Designing a minibinder for a bacterial ribonuclease P protein

The target is the protein component of ribonuclease P from Sediminitomix flava, part of the enzyme that trims precursor tRNAs. The site is a face of beta strands bearing hydrophobic side chains, bordered by a helix and a loop that carry lysines and arginines.

Target sequence: MFTEGSSVFSYPFKLYYLPSSQSSETTSFVYPEFLVSVSKRNFKHAVDRNRIKRMIRENYRLHKAILEESGTSLHAIGVVYVGKKIEPFDLMDRKLRKLLYTLGEKA

The starting binder, 78 residues long: SPRPLTSKDLQRAFEPDMDDVEDAMDQADYEAEQRGLSPEEKRRAVERTGQRAEGRMMRRMARLLRRAAGEEEEEAAQ

Every structure and outcome here is computed, and nothing has been measured. Each step changes binder residues in the best design so far, called the reference, and is judged against it.

Step 1. The binder's Ala53, in its second helix, has no lasting contact with the target. What happens with glycine in place of Ala53?

Result. The change is predicted to strengthen binding and enters the reference. Gly53 makes no contact either, but the binder's Leu10, Phe14 and Glu15 now rest against the target's Leu35, Val79 and Ser37, respectively. Losing a methyl group may let the helices settle differently.

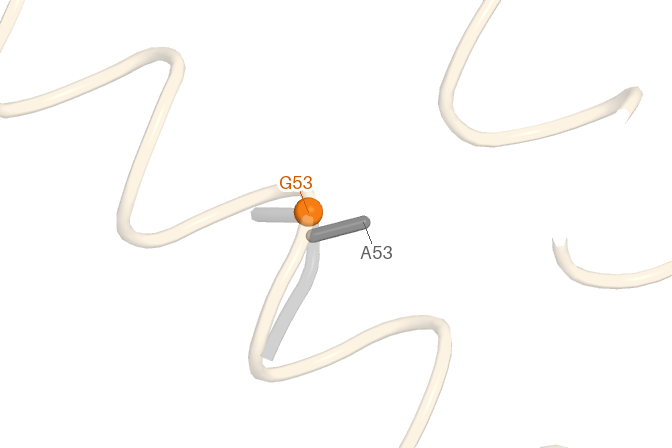
Glycine in place of Ala53, with old side chain gray, new orange and target residues blue, though none is near enough to appear here. The close-ups each come from a single predicted structure, whose polar contacts are dashed; a bond that most other predictions lack is treated as absent in the text.

Step 2. The binder's Asp26 forms a salt bridge with the target's Arg41, and its Leu65 lies against the target's His75 and Ala76. What does arginine in place of both do?

Result. The modelled interaction gets much weaker. Arg26 only grazes Arg41, while Arg65 meets the target's Glu33 and His75, hydrogen bonding to the latter's backbone. Repulsion between Arg26 and Arg41 is a plausible cause, but neither change is tested alone.

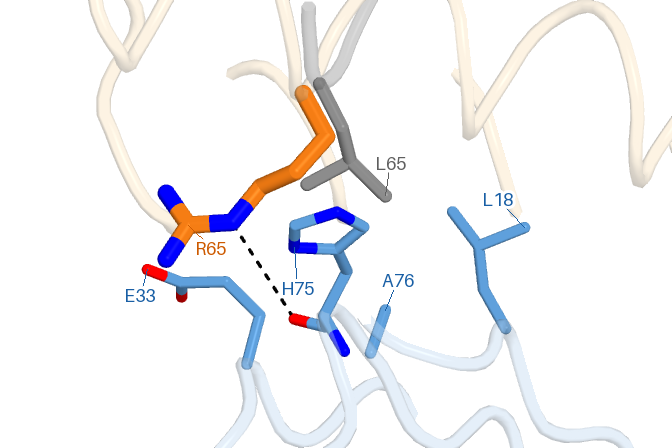
Arginine in place of Leu65, beside the target's Leu18, Glu33, His75 and Ala76.

Step 3. How does the binder fare with aspartate in place of Ser7, phenylalanine in place of Met18 and Glu54, and alanine in place of Leu65? Ser7 hydrogen bonds to the target's Glu33, and Met18 covers the target's Tyr16, Ser37 and Val80. Glu54 bonds to the target's Lys14 and Tyr16, and Leu65 sits as before.

Result. The predicted loss is large, and the binder cannot be placed reliably. Crowding by the rings or lost polar bonds could be responsible.

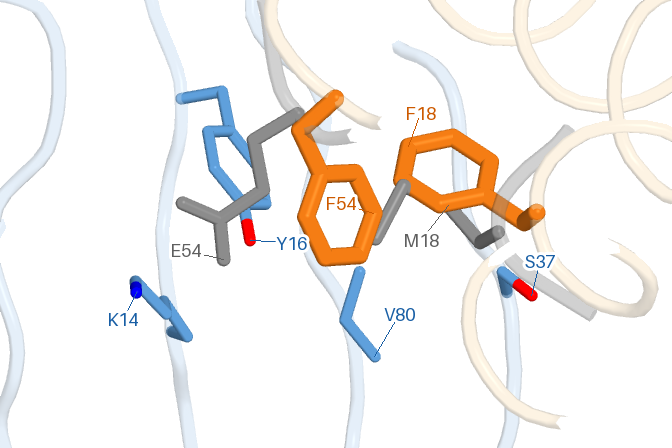
Phenylalanine in place of Met18 and Glu54, overlaid on the earlier pose with the target's Lys14, Tyr16, Ser37 and Val80.

Step 4. The binder's Met57 leans on the target's Tyr16. Can arginine serve in place of Met57?

Result. This single change is predicted to be very damaging, leaving no trustworthy binding arrangement. The spot beside the ring probably suits a flexible nonpolar chain better than a charge that must shed water.

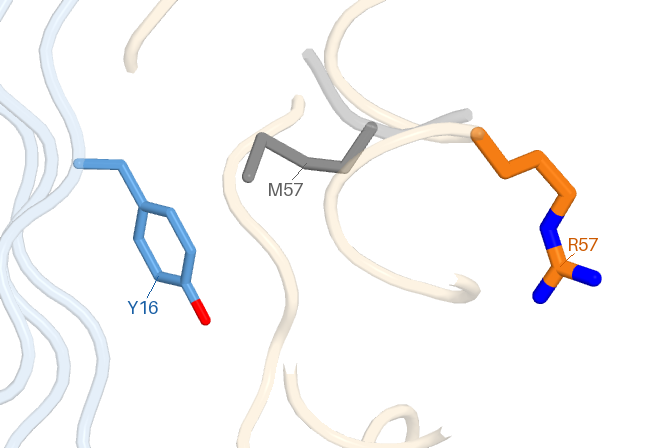
Arginine in place of Met57, overlaid on the earlier pose with the target's Tyr16.

Step 5. What about alanine in place of Asp26, the partner of the target's Arg41, with threonine in place of Leu65, which touches the target's His75 and Ala76?

Result. The pair is predicted to be tolerated, without gain, so the reference stands. Ala26 touches Arg41 with no salt bridge, and Thr65 merely brushes the target's Leu18, His75 and Ala76. Neither original interaction seems essential.

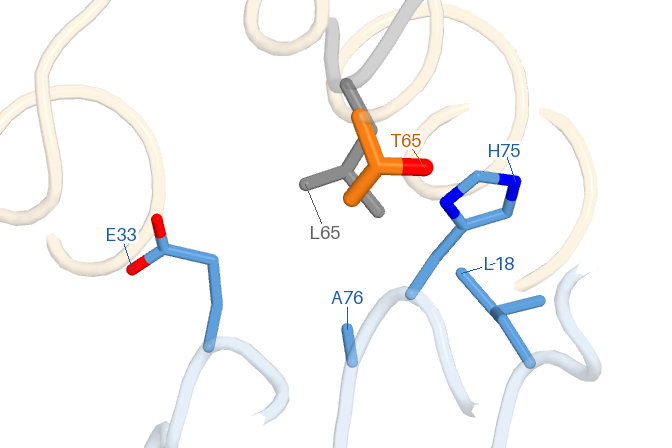
Threonine in place of Leu65, near the target's Leu18, Glu33, His75 and Ala76.

Step 6. What does threonine in place of Leu65 do alone, at that same patch?

Result. Predicted binding is essentially unchanged, and the change is not kept. Thr65 makes the same faint contacts, suggesting that leucine's bulk adds little here.

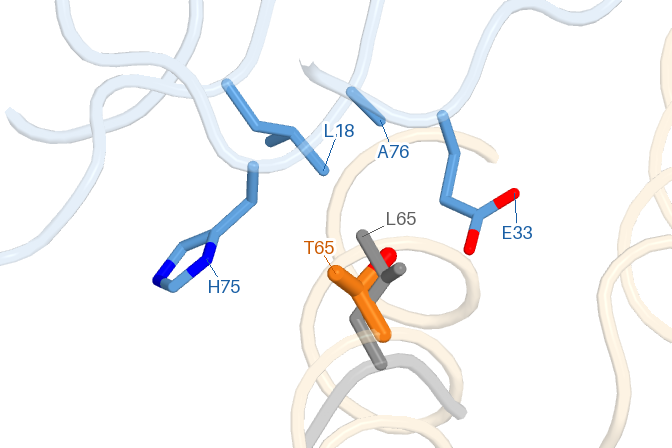
Threonine in place of Leu65, with the target's Leu18, Glu33, His75 and Ala76.

Step 7. The binder's own Glu33, in its first helix, has no steady partner on the target. Does threonine in place of Glu33 matter?

Result. The modelled interaction stays about level, and the reference remains. Thr33 also lacks a partner, which probably explains the indifference.

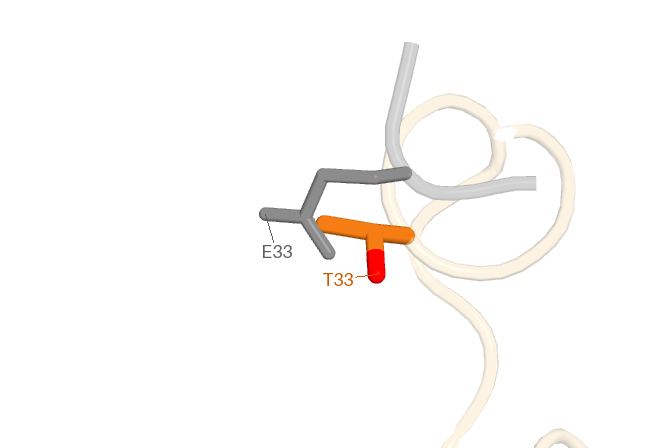
Threonine in place of the binder's Glu33, with no target residue close enough to draw.

Step 8. The binder's Phe14 nestles among the target's Leu35 to Ser37 and Gly78 to Val80, while its Glu54 pairs with the target's Lys14 and hydrogen bonds to the target's Tyr16. What follows from tyrosine in place of Phe14 and arginine in place of Glu54?

Result. Together they are predicted to weaken binding greatly. Tyr14 loses Val79 and Val80, and Arg54 keeps Tyr16 but brings positive charge near Lys14. The binder's Met57 also leaves Tyr16. Repulsion, an awkwardly buried hydroxyl, or both may be to blame.

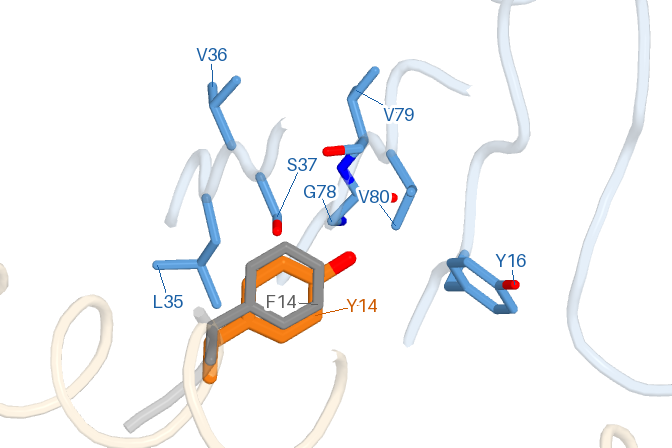
Tyrosine in place of Phe14, among the target's Tyr16, Leu35 to Ser37 and Gly78 to Val80.

Step 9. What comes of glutamine in place of Glu22, which touches and hydrogen bonds to the target's Ser39, and leucine in place of Met58, which spans the target's Tyr16 and Leu18?

Result. There is a predicted loss. Gln22 keeps the hydrogen bond but not the close packing, and Leu58 meets the target's Gly5 and Leu18 but misses Tyr16. Branched leucine may lack methionine's reach, though removing Glu22's charge near the basic loop could also matter.

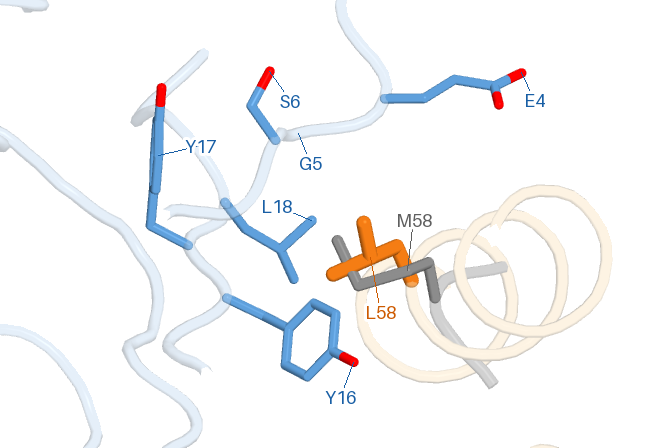
Leucine in place of Met58, near the target's Gly5, Tyr16 and Leu18.

Step 10. The binder's Asp17 and Glu47, in the first and second helices, have no persistent target contacts. What is the effect of leucine in place of Asp17 and arginine in place of Glu47?

Result. The modelled interaction gets stronger, and both changes join the reference. Neither new residue engages the target. The binder's Glu22 gains a hydrogen bond to the backbone of the target's Lys40, while the contacts added in step 1 disappear. The contacts do not clearly explain the gain; better helix stability is one possibility.

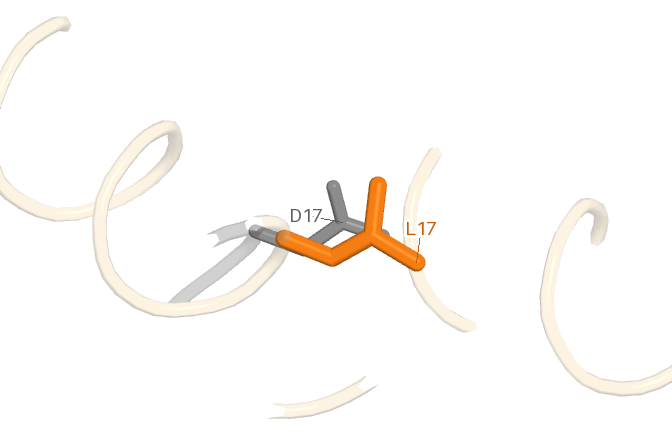
Leucine in place of Asp17, with no target residue near enough to show.

Step 11. What happens with leucine in place of Phe14, serine in place of Asp26, aspartate in place of Arg59 and glutamate in place of Arg66? Phe14 sits on the target's strands, Asp26 pairs with the target's Arg41, and the two binder arginines skim the target's Glu4 and His75, respectively.

Result. A large predicted loss follows, with no dependable placement of the binder. Losing the broad ring of Phe14 is a reasonable suspect, but the changes cannot be separated.

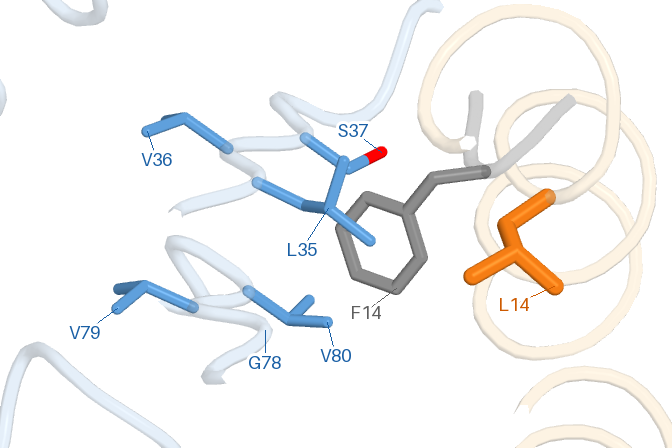
Leucine in place of Phe14, with the target's Leu35 to Ser37 and Gly78 to Val80.

Step 12. The binder's Leu5 lies in a loop, without a steady target contact. How does proline in place of Leu5 fare?

Result. It is predicted to be neutral and is not adopted. Pro5 makes no contact, although the binder's Leu65 now reaches the target's Leu18. A loop probably accommodates proline's restricted backbone easily.

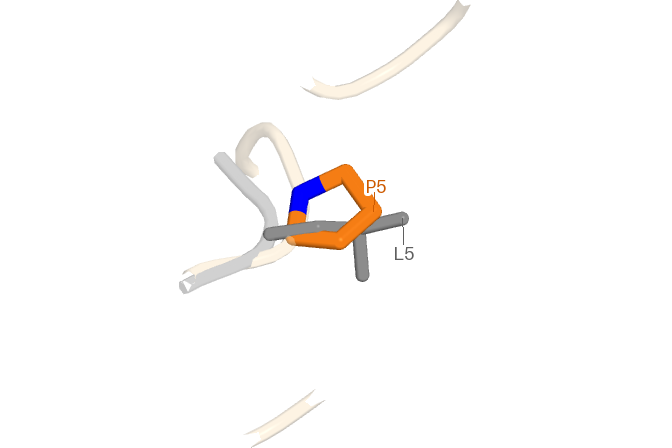
Proline in place of Leu5, with no target residue within drawing range.

Step 13. The binder's Gln11 touches the target's Leu35 and hydrogen bonds to the target's Arg57 and Val36 backbone, and the binder's Glu15 pairs with the target's Lys53. What follows from methionine in place of Gln11 and asparagine in place of Glu15, plus threonine and phenylalanine in place of the lightly engaged Arg59 and Arg66?

Result. The set is predicted to weaken binding sharply. Met11 retains only Leu35, and Asn15 trades the salt bridge for a hydrogen bond to the target's Ser37. Thr59 grazes the target's Phe2, and Phe66 lies on the target's Met1. Losing the polar links to the target's helix likely contributes.

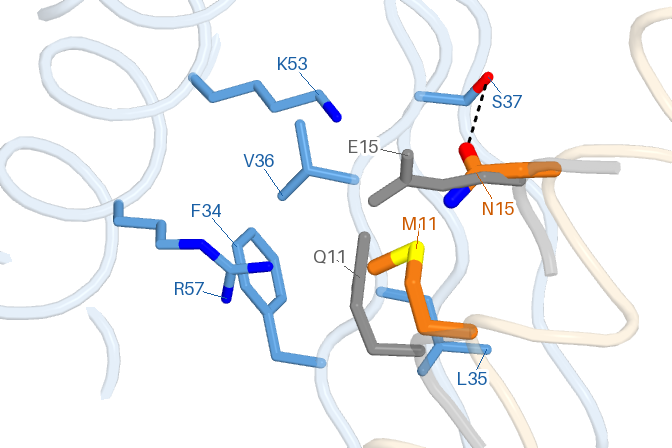
Methionine in place of Gln11 and asparagine in place of Glu15, near the target's Leu35, Val36, Ser37, Lys53 and Arg57.

Step 14. What does glutamine in place of Asp26 do, given that residue's salt bridge with the target's Arg41?

Result. The change is predicted to be tolerated, and the reference holds. Gln26 hardly reaches Arg41. As with alanine, the bridge seems dispensable, perhaps because water competes for it.

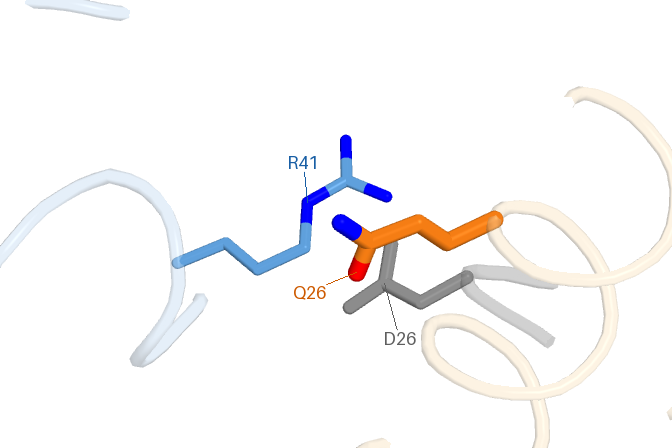
Glutamine in place of Asp26, beside the target's Arg41.

Step 15. What about proline in place of Leu5, serine in place of Pro16, arginine in place of Gln51 and threonine in place of Leu65? Of these, only Leu65 has steady contacts, with the target's Glu33, His75 and Ala76.

Result. The combination is predicted to be advantageous and becomes the reference. Thr65 touches lightly and the others remain unengaged. The binder's Leu10 and Phe14 regain the target's Leu35 and Val79, and the binder's Glu71 hydrogen bonds to His75. Since Pro5 and Thr65 are each neutral in earlier steps, Ser16 or Arg51 may be responsible; removing a proline could regularize the first helix.

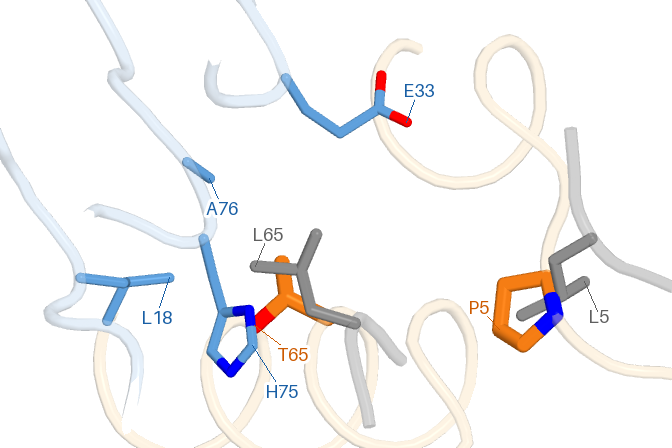
Threonine in place of Leu65 and proline in place of Leu5, with the target's Leu18, Glu33, His75 and Ala76.

Step 16. The binder's Thr65 just brushes the target's Leu18, His75 and Ala76. What does aspartate in place of Thr65 bring?

Result. The modelled interaction gets weaker. Asp65 presses against His75 and hydrogen bonds to it, but the binder's Glu71 loses its own bond there. A charge may be costly on this partly nonpolar patch, which accepts leucine and threonine.

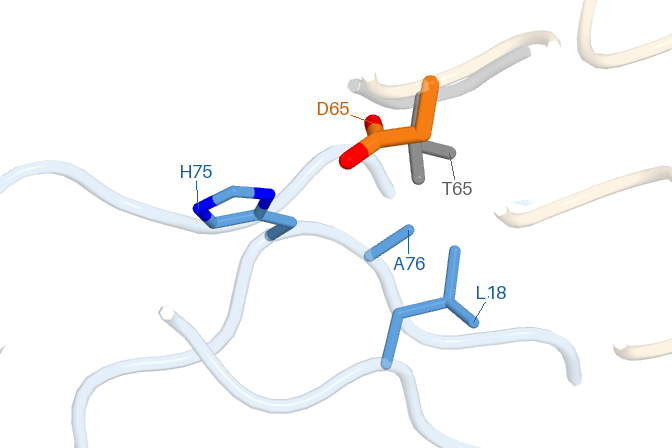
Aspartate in place of Thr65, near the target's Leu18, His75 and Ala76.

Step 17. The binder's Glu15 rests on the target's Ser37 and pairs with Lys53, while the binder's Met61 skims the target's Leu18 and Leu35. How do methionine in place of Glu15 and tyrosine in place of Met61 fare?

Result. The predicted loss is large. Met15 has no salt bridge and scarcely meets the target's Val36 and Ser37, while Tyr61 lies against Leu18. The binder's Leu10 loses its packing, and its Gln11 no longer bonds to the target's Arg57. The missing charge or a wedging effect of the ring may unseat the first helix.

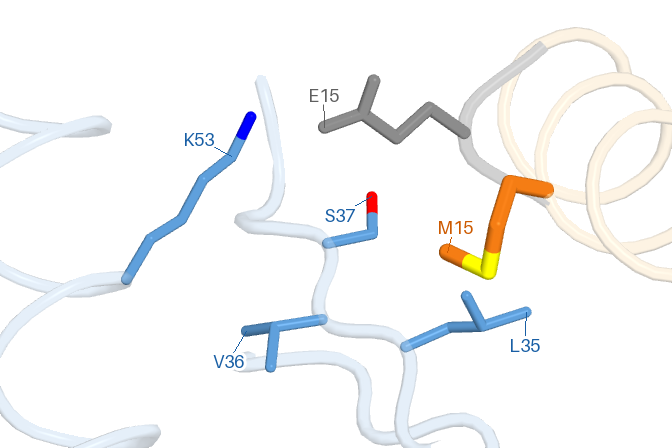
Methionine in place of Glu15, with the target's Leu35, Val36, Ser37 and Lys53.

The best design is that of step 15, carrying Pro5, Ser16, Leu17, Arg47, Arg51, Gly53 and Thr65. It shows a large predicted gain over the start, with a confidently modelled interface.

Its sequence: SPRPPTSKDLQRAFESLMDDVEDAMDQADYEAEQRGLSPEEKRRAVRRTGRRGEGRMMRRMARLTRRAAGEEEEEAAQ

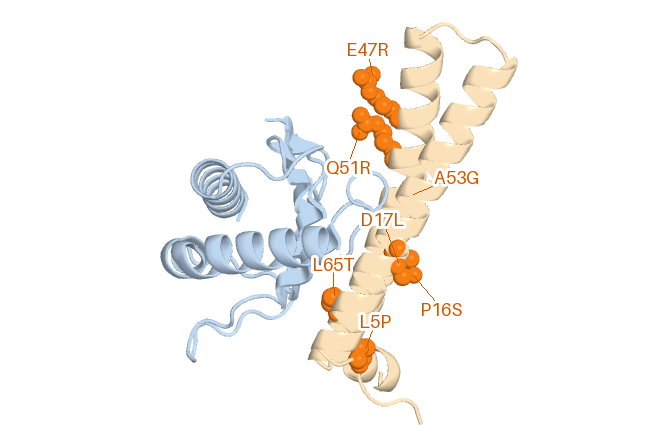
The final complex, target pale blue and binder pale orange, with side chains that differ from the start as orange spheres.

The predictions favor a nonpolar center on the target's strands: the binder's Phe14 over the target's Leu35 to Ser37 and Gly78 to Val80, Leu10 alongside, and flexible methionines at binder positions 18, 57 and 58 around the target's Tyr16. Around it they favor matched polar groups, with the binder's Ser7, Gln11, Glu15, Glu22 and Glu54 meeting the target's Glu33, Arg57, Lys53, Ser39 and Lys14, respectively. Among these binder residues only Met57 is tested alone, so the rest are inferred from contacts and combined changes.

Binder position 26 accepts neutral residues, and position 65 takes leucine or threonine. The predictions disfavor arginine at 57 and aspartate at 65 and, less certainly, replacing Phe14 or Glu15 or aiming positive charge at the target's Lys14 or Arg41. The predicted gains come with the central side chains preserved and changes made mostly outside the interface.